Reading mutations in a minibinder against a bacterial DNA-binding protein

The binder covers a mostly helical surface on its target, a bacterial DNA-binding protein or possibly one domain of it. This surface mixes nonpolar and charged side chains and takes in neighbouring loops. The binder has 77 residues and meets it with three helices.

Target sequence: MKPYPDIMTEEELIRYLRIPEVSKAVDFHNVIENLKRMHDLPSIHICRQPLYPLEAIVKWVEKKAELVD

Starting binder: HLNLSPSQLLIVFQYTVILSFEFEMEKGKMSEDDVQEIMKKIAKKEGPKVAEMTYILFKKAAKIIKKKLKLKKLLNQ

All structures here are computed, and so is each verdict on whether binding rises, falls or holds steady; nothing is measured. Each candidate is made from the working design, the best so far, and compared with it. Mutations are always in the binder.

What happens when glutamine 14 changes to alanine and isoleucine 18 to leucine, both in the first helix? Prediction: binding is much weaker. Gln14 hydrogen-bonds to the target's Tyr16 backbone and Arg18, while Ile18 rests against target Leu17, Ile19 and Val22. Alanine cannot make those side-chain hydrogen bonds, and leucine branches differently. The candidate has no reliable modelled placement, and neither mutation can be singled out.

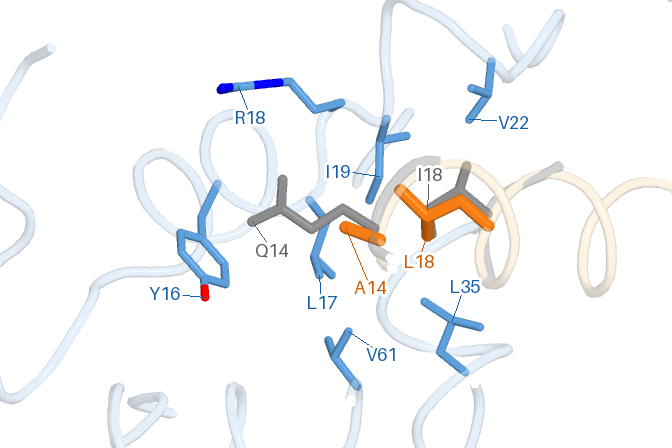
Glutamine 14 to alanine and isoleucine 18 to leucine near target Tyr16, Arg18, Ile19 and Val22, with old side chains gray, new ones orange and target residues blue. Dashes in these pictures mark polar contacts in a single prediction; a bond that most other predictions lack is treated as absent in the text.

How does isoleucine 18 to methionine fare? Prediction: the modelled interaction gets far weaker. Methionine keeps target Leu17 and Ile19 but trades Val22 for Leu35, and binder Tyr15 loses its hydrogen bonds to target Arg18 and Glu21. Both side chains are nonpolar, so isoleucine's particular shape probably matters here.

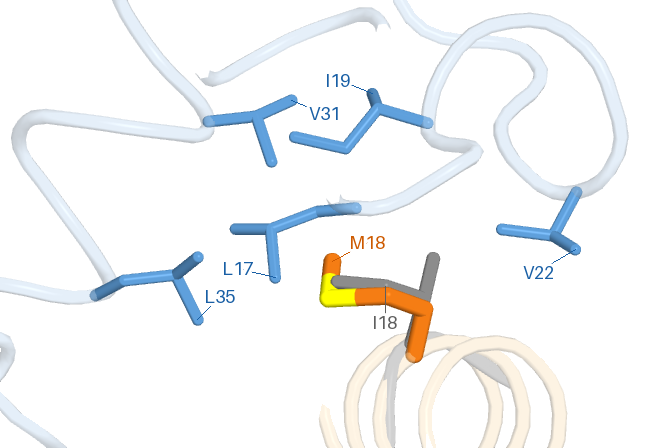
Isoleucine 18 to methionine among target Leu17, Ile19, Val22 and Leu35.

What about isoleucine 11 to alanine in the first helix, with lysine 60 to glutamate in the third? Prediction: the pair is expected to hurt badly. Ile11 lies against target Arg18, which alanine hardly reaches. Lys60 forms a salt bridge with target Asp69, whereas glutamate, sharing that residue's charge, finds no lasting partner. Binder Tyr15 also loses its hydrogen bonds. Either mutation could contribute.

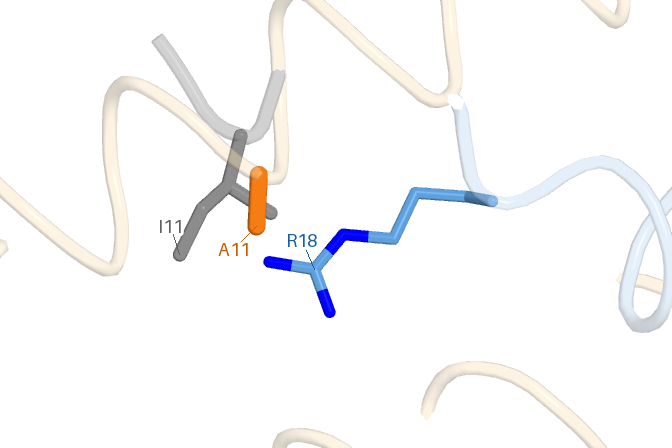
Isoleucine 11 to alanine beside target Arg18.

What does lysine 60 to methionine do alone? Prediction: binding weakens sharply. Methionine has similar length but no charge, and the salt bridge to target Asp69 dwindles to a glancing contact. With the glutamate candidate, this suggests that positive charge is useful near the target's acidic end.

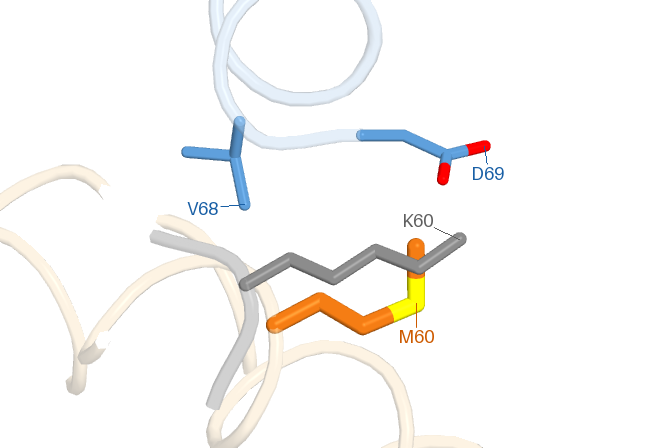
Lysine 60 to methionine near target Val68 and Asp69.

Next, what follows from glutamate 24 to asparagine, in the first helix? Prediction: a large drop in modelled binding. Glu24 hydrogen-bonds to target His39, but the shorter, neutral asparagine holds no consistent contact. Binder Phe21 also moves from target Val31, Asn34 and Met38 toward Trp60 and Lys64. Glutamate's reach may help hold this part of the helix in place.

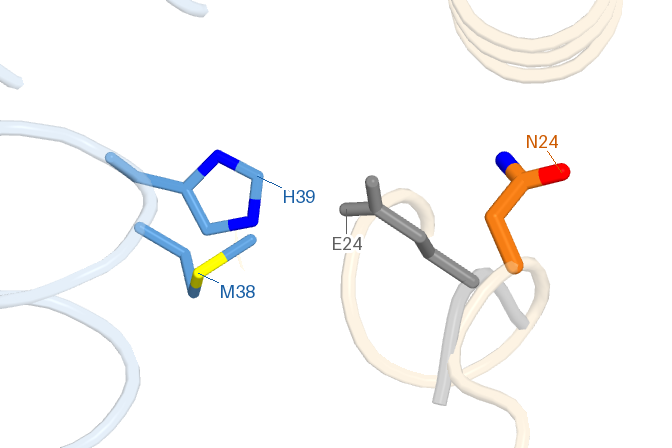
Glutamate 24 to asparagine near target Met38 and His39.

And phenylalanine 21 to glutamine, in the same helix? Prediction: binding is far weaker. The ring of Phe21 nestles among target Val31, Asn34, Leu35, Met38 and His39. With glutamine, no dependable complex emerges. A flexible polar amide is probably a poor substitute for a broad nonpolar ring in this patch.

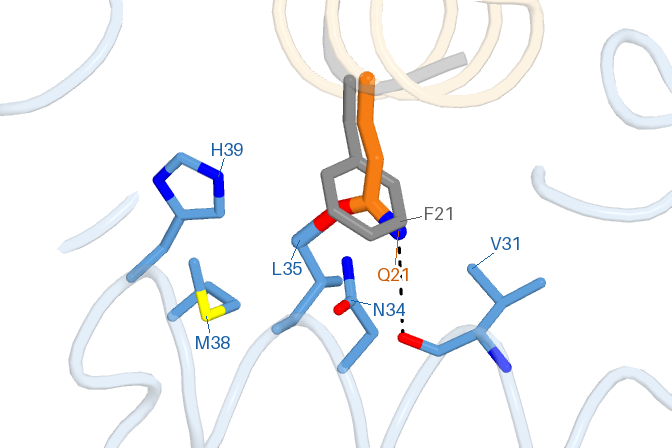
Phenylalanine 21 to glutamine among target Val31, Asn34, Leu35, Met38 and His39.

How does the first helix respond to tyrosine 15 to glutamate? Prediction: the modelled interaction weakens greatly. Tyr15 hydrogen-bonds to target Arg18 and Glu21 and lies against both, as well as Val22. Glutamate removes the ring and could repel Glu21, although the candidate's position is too uncertain to confirm that.

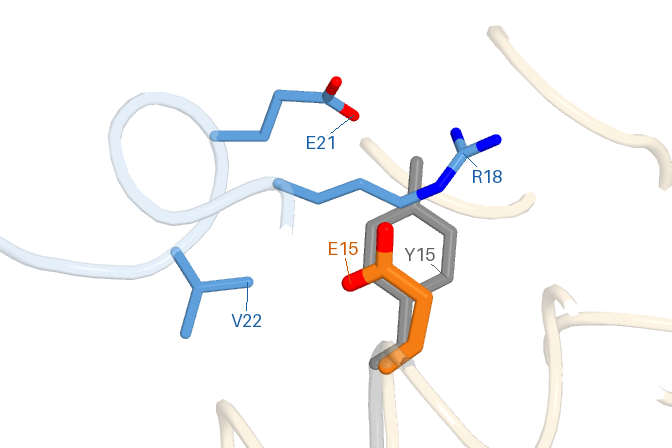
Tyrosine 15 to glutamate, laid onto the earlier design's pose, with target Arg18, Glu21 and Val22.

What is the effect of glutamate 22 to methionine, also in the first helix? Prediction: it is expected to hurt. Glu22 touches target Ser23 and hydrogen-bonds to it. Methionine still touches Ser23 and adds Val31, but the hydrogen bond goes, and binder Ile18 and Phe21 give up some of their original packing. The added nonpolar contact apparently does not compensate.

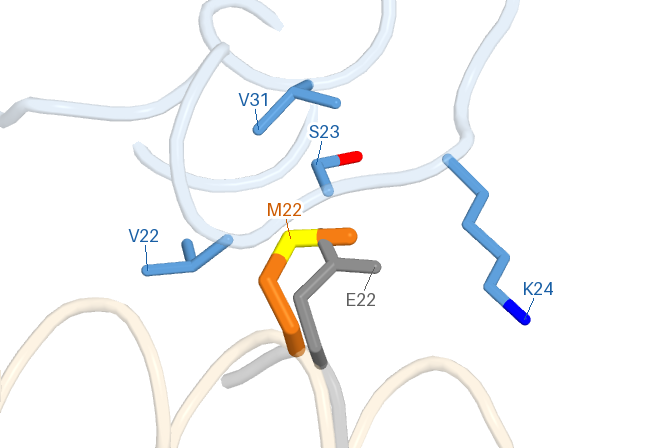
Glutamate 22 to methionine near target Ser23 and Val31.

What comes of pairing phenylalanine 13 to tryptophan with glutamate 24 to aspartate, both in the first helix? Prediction: binding is much weaker, with no trustworthy arrangement of the complex. Phe13 sits against target Glu62 and Ala65, where tryptophan may be too bulky. Aspartate, like asparagine, may be too short to reach target His39. The two effects cannot be separated.

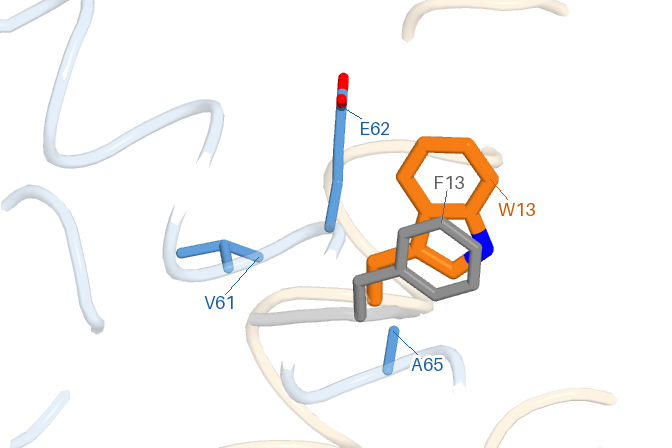
Phenylalanine 13 to tryptophan near target Val61, Glu62 and Ala65.

How do leucine 10 to methionine and phenylalanine 13 to alanine, a turn apart, fare together? Prediction: the modelled interaction gets stronger. Leu10 only grazes target Tyr16 and Val61, whereas methionine settles against Val61 and Glu62. Ala13 gives up the ring's packing and just brushes Val61 and Ala65, while binder Val17 gains contact with Ala65. Redistributing bulk may improve the fit, though neither mutation earns the credit alone. Both enter the working design.

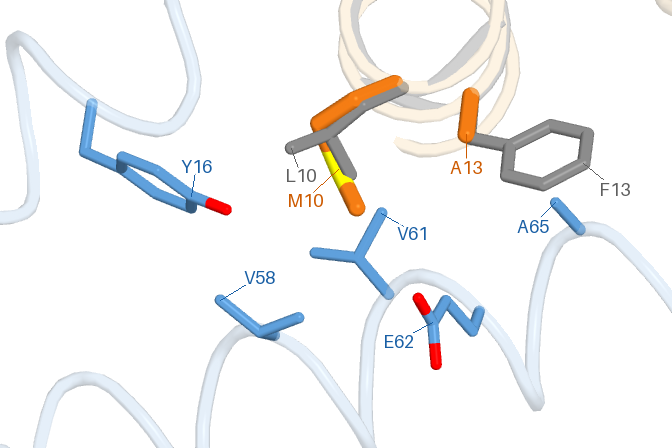
Leucine 10 to methionine and phenylalanine 13 to alanine near target Val61, Glu62 and Ala65.

From there, what do glutamine 14 to tryptophan and lysine 60 to methionine do? Prediction: binding falls steeply, and no convincing placement is found. Gln14 hydrogen-bonds to target Tyr16 and Arg18, an arrangement a bulky ring is unlikely to reproduce. Lys60 now only skims target Val68 and Asp69, but its earlier replacement with methionine was costly, so tryptophan cannot take all the blame.

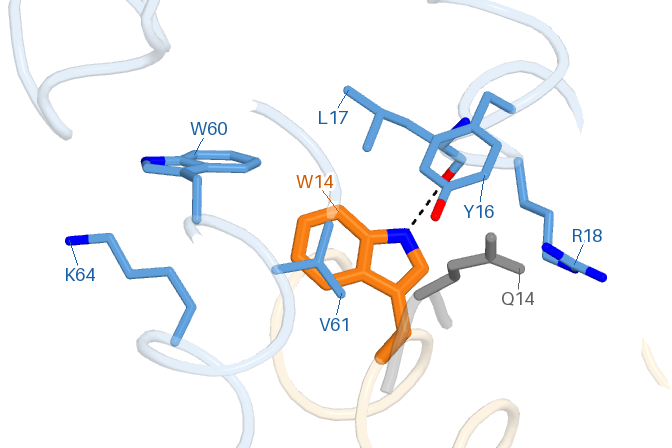
Glutamine 14 to tryptophan near target Tyr16, Arg18, Trp60 and Val61.

What about tyrosine 15 to valine? Prediction: binding is weaker. Valine keeps contact with target Arg18 and Val22 but loses Glu21 and both hydrogen bonds. Packing by binder Gln14, Ile18 and Phe21 shifts too. A small nonpolar side chain seems to do only part of tyrosine's job.

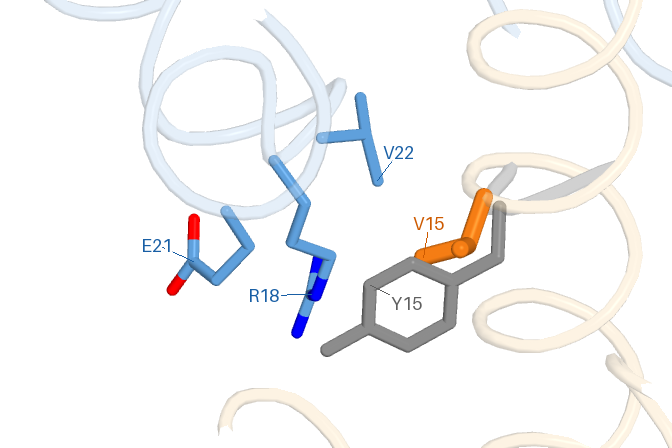
Tyrosine 15 to valine beside target Arg18, Glu21 and Val22.

In the second helix, what does lysine 45 to arginine change? Prediction: binding stays about the same. Both side chains lie against target Glu21 and form a salt bridge with it, so either positive group appears to serve. Binder Tyr15 loses its hydrogen bond to Glu21 without evident cost. The working design keeps lysine.

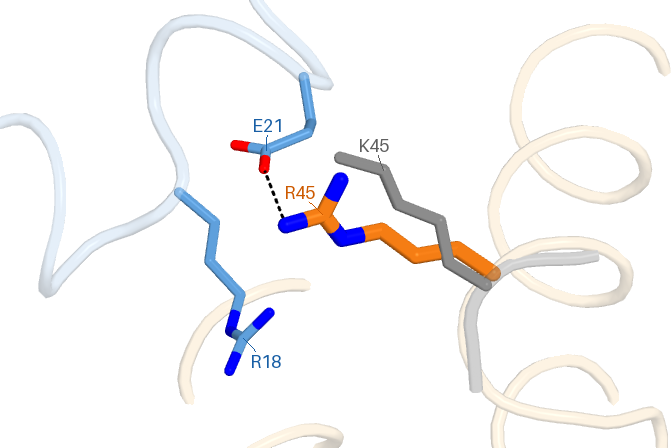
Lysine 45 to arginine near target Arg18 and Glu21.

What happens with phenylalanine 21 to serine? Prediction: the modelled interaction gets weaker. Serine makes only faint contact with target Asn34, Leu35 and His39, and binder Met25 moves from target Met38 to Asn34. Losing the ring probably leaves the patch underfilled. The contacts do not explain why serine costs less than glutamine did in the earlier design.

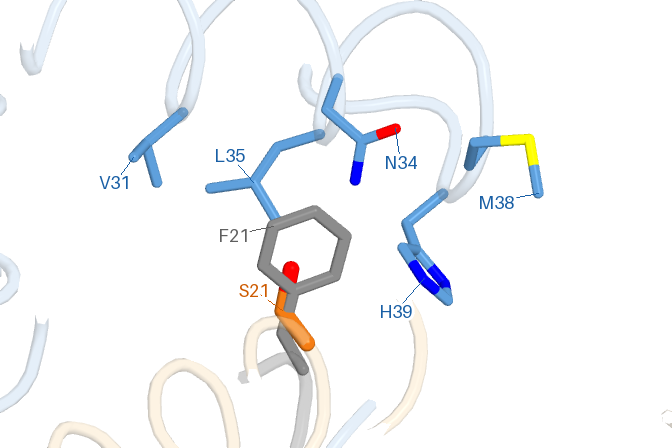
Phenylalanine 21 to serine among target Val31, Asn34, Leu35, Met38 and His39.

And alanine 13 to phenylalanine together with phenylalanine 21 to glycine? Prediction: this combination is expected to hurt greatly. Phe13 regains its contacts with target Glu62 and Ala65, but Gly21 keeps none of the old ring's partners. Glycine also tends to destabilize helices. The result agrees with the other replacements of Phe21, although restoring Phe13 may contribute.

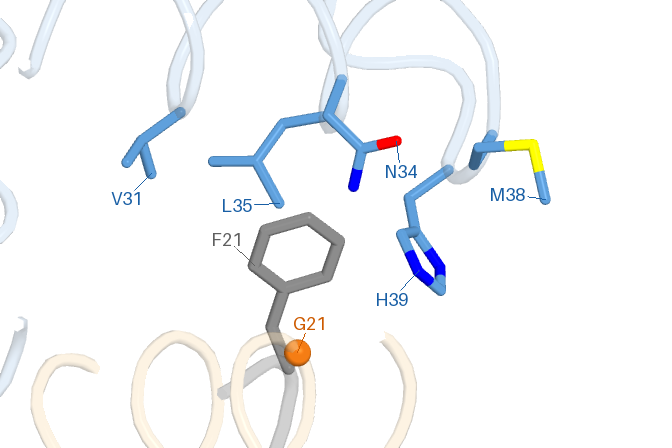
Phenylalanine 21 to glycine among target Val31, Asn34, Leu35, Met38 and His39.

How does alanine 61 to lysine, in the third helix, fare? Prediction: the mutation is expected to help. Ala61 contacts target Val68. Lysine instead lies along Ala65 and Leu67 and hydrogen-bonds to the backbone of Lys64 and Glu66. A target helix ends here, and its exposed carbonyl oxygens plausibly suit a long side chain with a positive tip. Lys61 joins the working design.

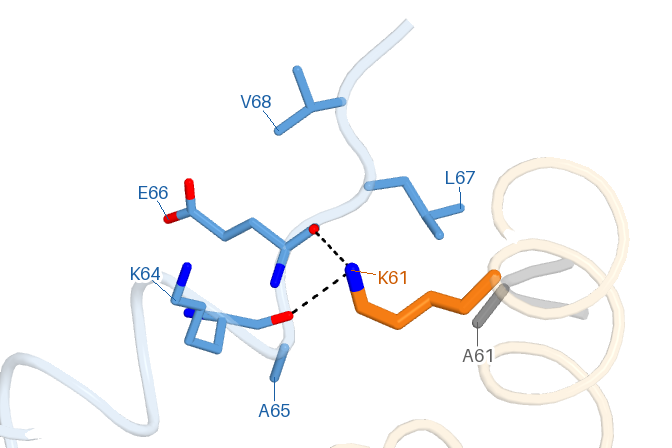
Alanine 61 to lysine beside target Lys64, Ala65, Glu66 and Leu67.

What follows from tyrosine 15 to glutamine with lysine 61 to methionine? Prediction: binding is far weaker. Gln15 keeps its packing against target Arg18 and Val22 but neither of tyrosine's hydrogen bonds. Met61 loses lysine's backbone hydrogen bonds and scarcely meets target Lys64. Both losses probably matter, in unknown shares, and added contacts between binder Gln14 and target Tyr16 do not offset them.

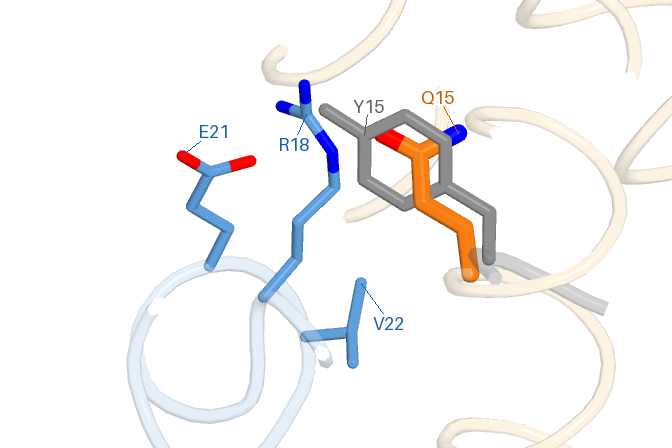
Tyrosine 15 to glutamine beside target Arg18, Glu21 and Val22.

What does aspartate 34 to glutamate do in the second helix? Prediction: the modelled interaction is essentially unchanged. Either acid forms a salt bridge with target Lys24, whose flexible side chain can presumably accommodate the extra length. Aspartate stays in the working design.

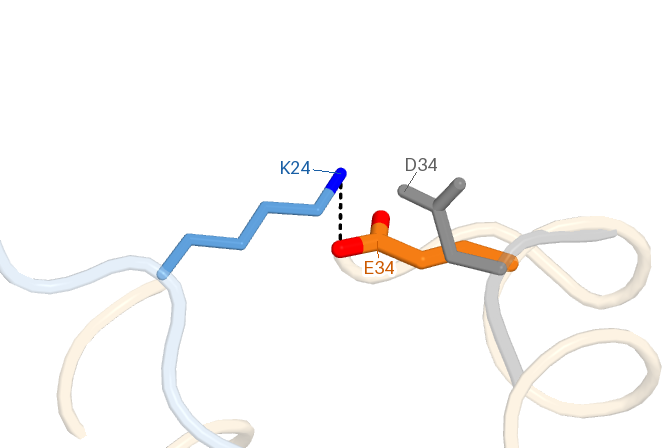
Aspartate 34 to glutamate beside target Lys24.

What about isoleucine 11 to threonine? Prediction: binding holds roughly level. Threonine, branched like isoleucine, still rests against target Arg18 and adds a hydrogen bond to it. That bond brings no clear gain, perhaps because it only replaces bonds to water. The working design retains isoleucine.

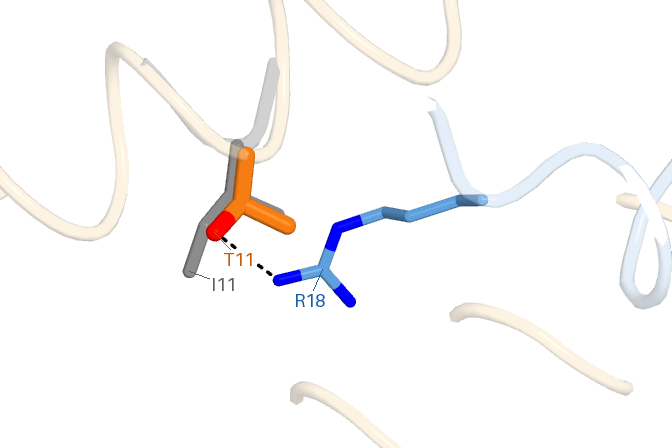
Isoleucine 11 to threonine beside target Arg18.

The best design overall carries leucine 10 to methionine, phenylalanine 13 to alanine and alanine 61 to lysine. Its predicted binding is much stronger than the starting binder's, and its interface is modelled with confidence.

Final binder: HLNLSPSQLMIVAQYTVILSFEFEMEKGKMSEDDVQEIMKKIAKKEGPKVAEMTYILFKKKAKIIKKKLKLKKLLNQ

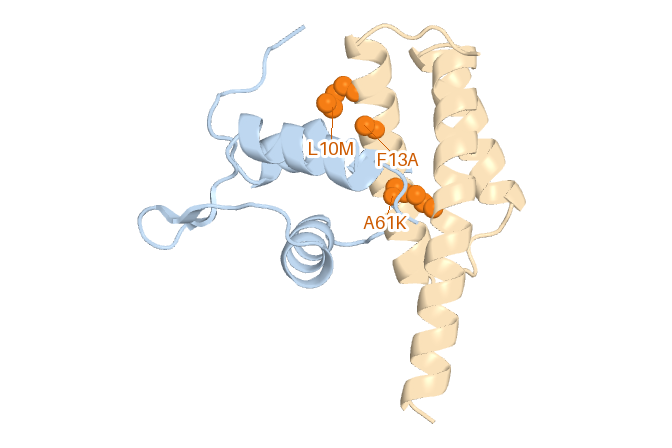
The whole final complex, with the target pale blue, the binder pale orange and side chains that differ from the start as orange spheres.

For this target, the predictions favor a first helix with closely fitted nonpolar side chains: Phe21 in the patch around target Leu35 and Met38, and Ile18 against target Leu17, Ile19 and Val22. Around them, they favor Tyr15 at target Arg18 and Glu21, and long acids at binder positions 22 and 24 reaching target Ser23 and His39. Gln14 bonds to the target's Tyr16 backbone and Arg18, though it is never mutated alone. Met10 and Ala13 are favored as a pair.

In the third helix, the predictions favor lysine at 61 for the backbone at the target helix's end, and lysine at 60, although its salt bridge is absent from the final model. There is more freedom elsewhere in the binder: isoleucine or threonine at 11, either acid at 34, and lysine or arginine at 45. The predictions argue against giving up the rings at 15 and 21, reshaping Ile18, shortening Glu24, or trading Glu22 or Lys60 for methionine.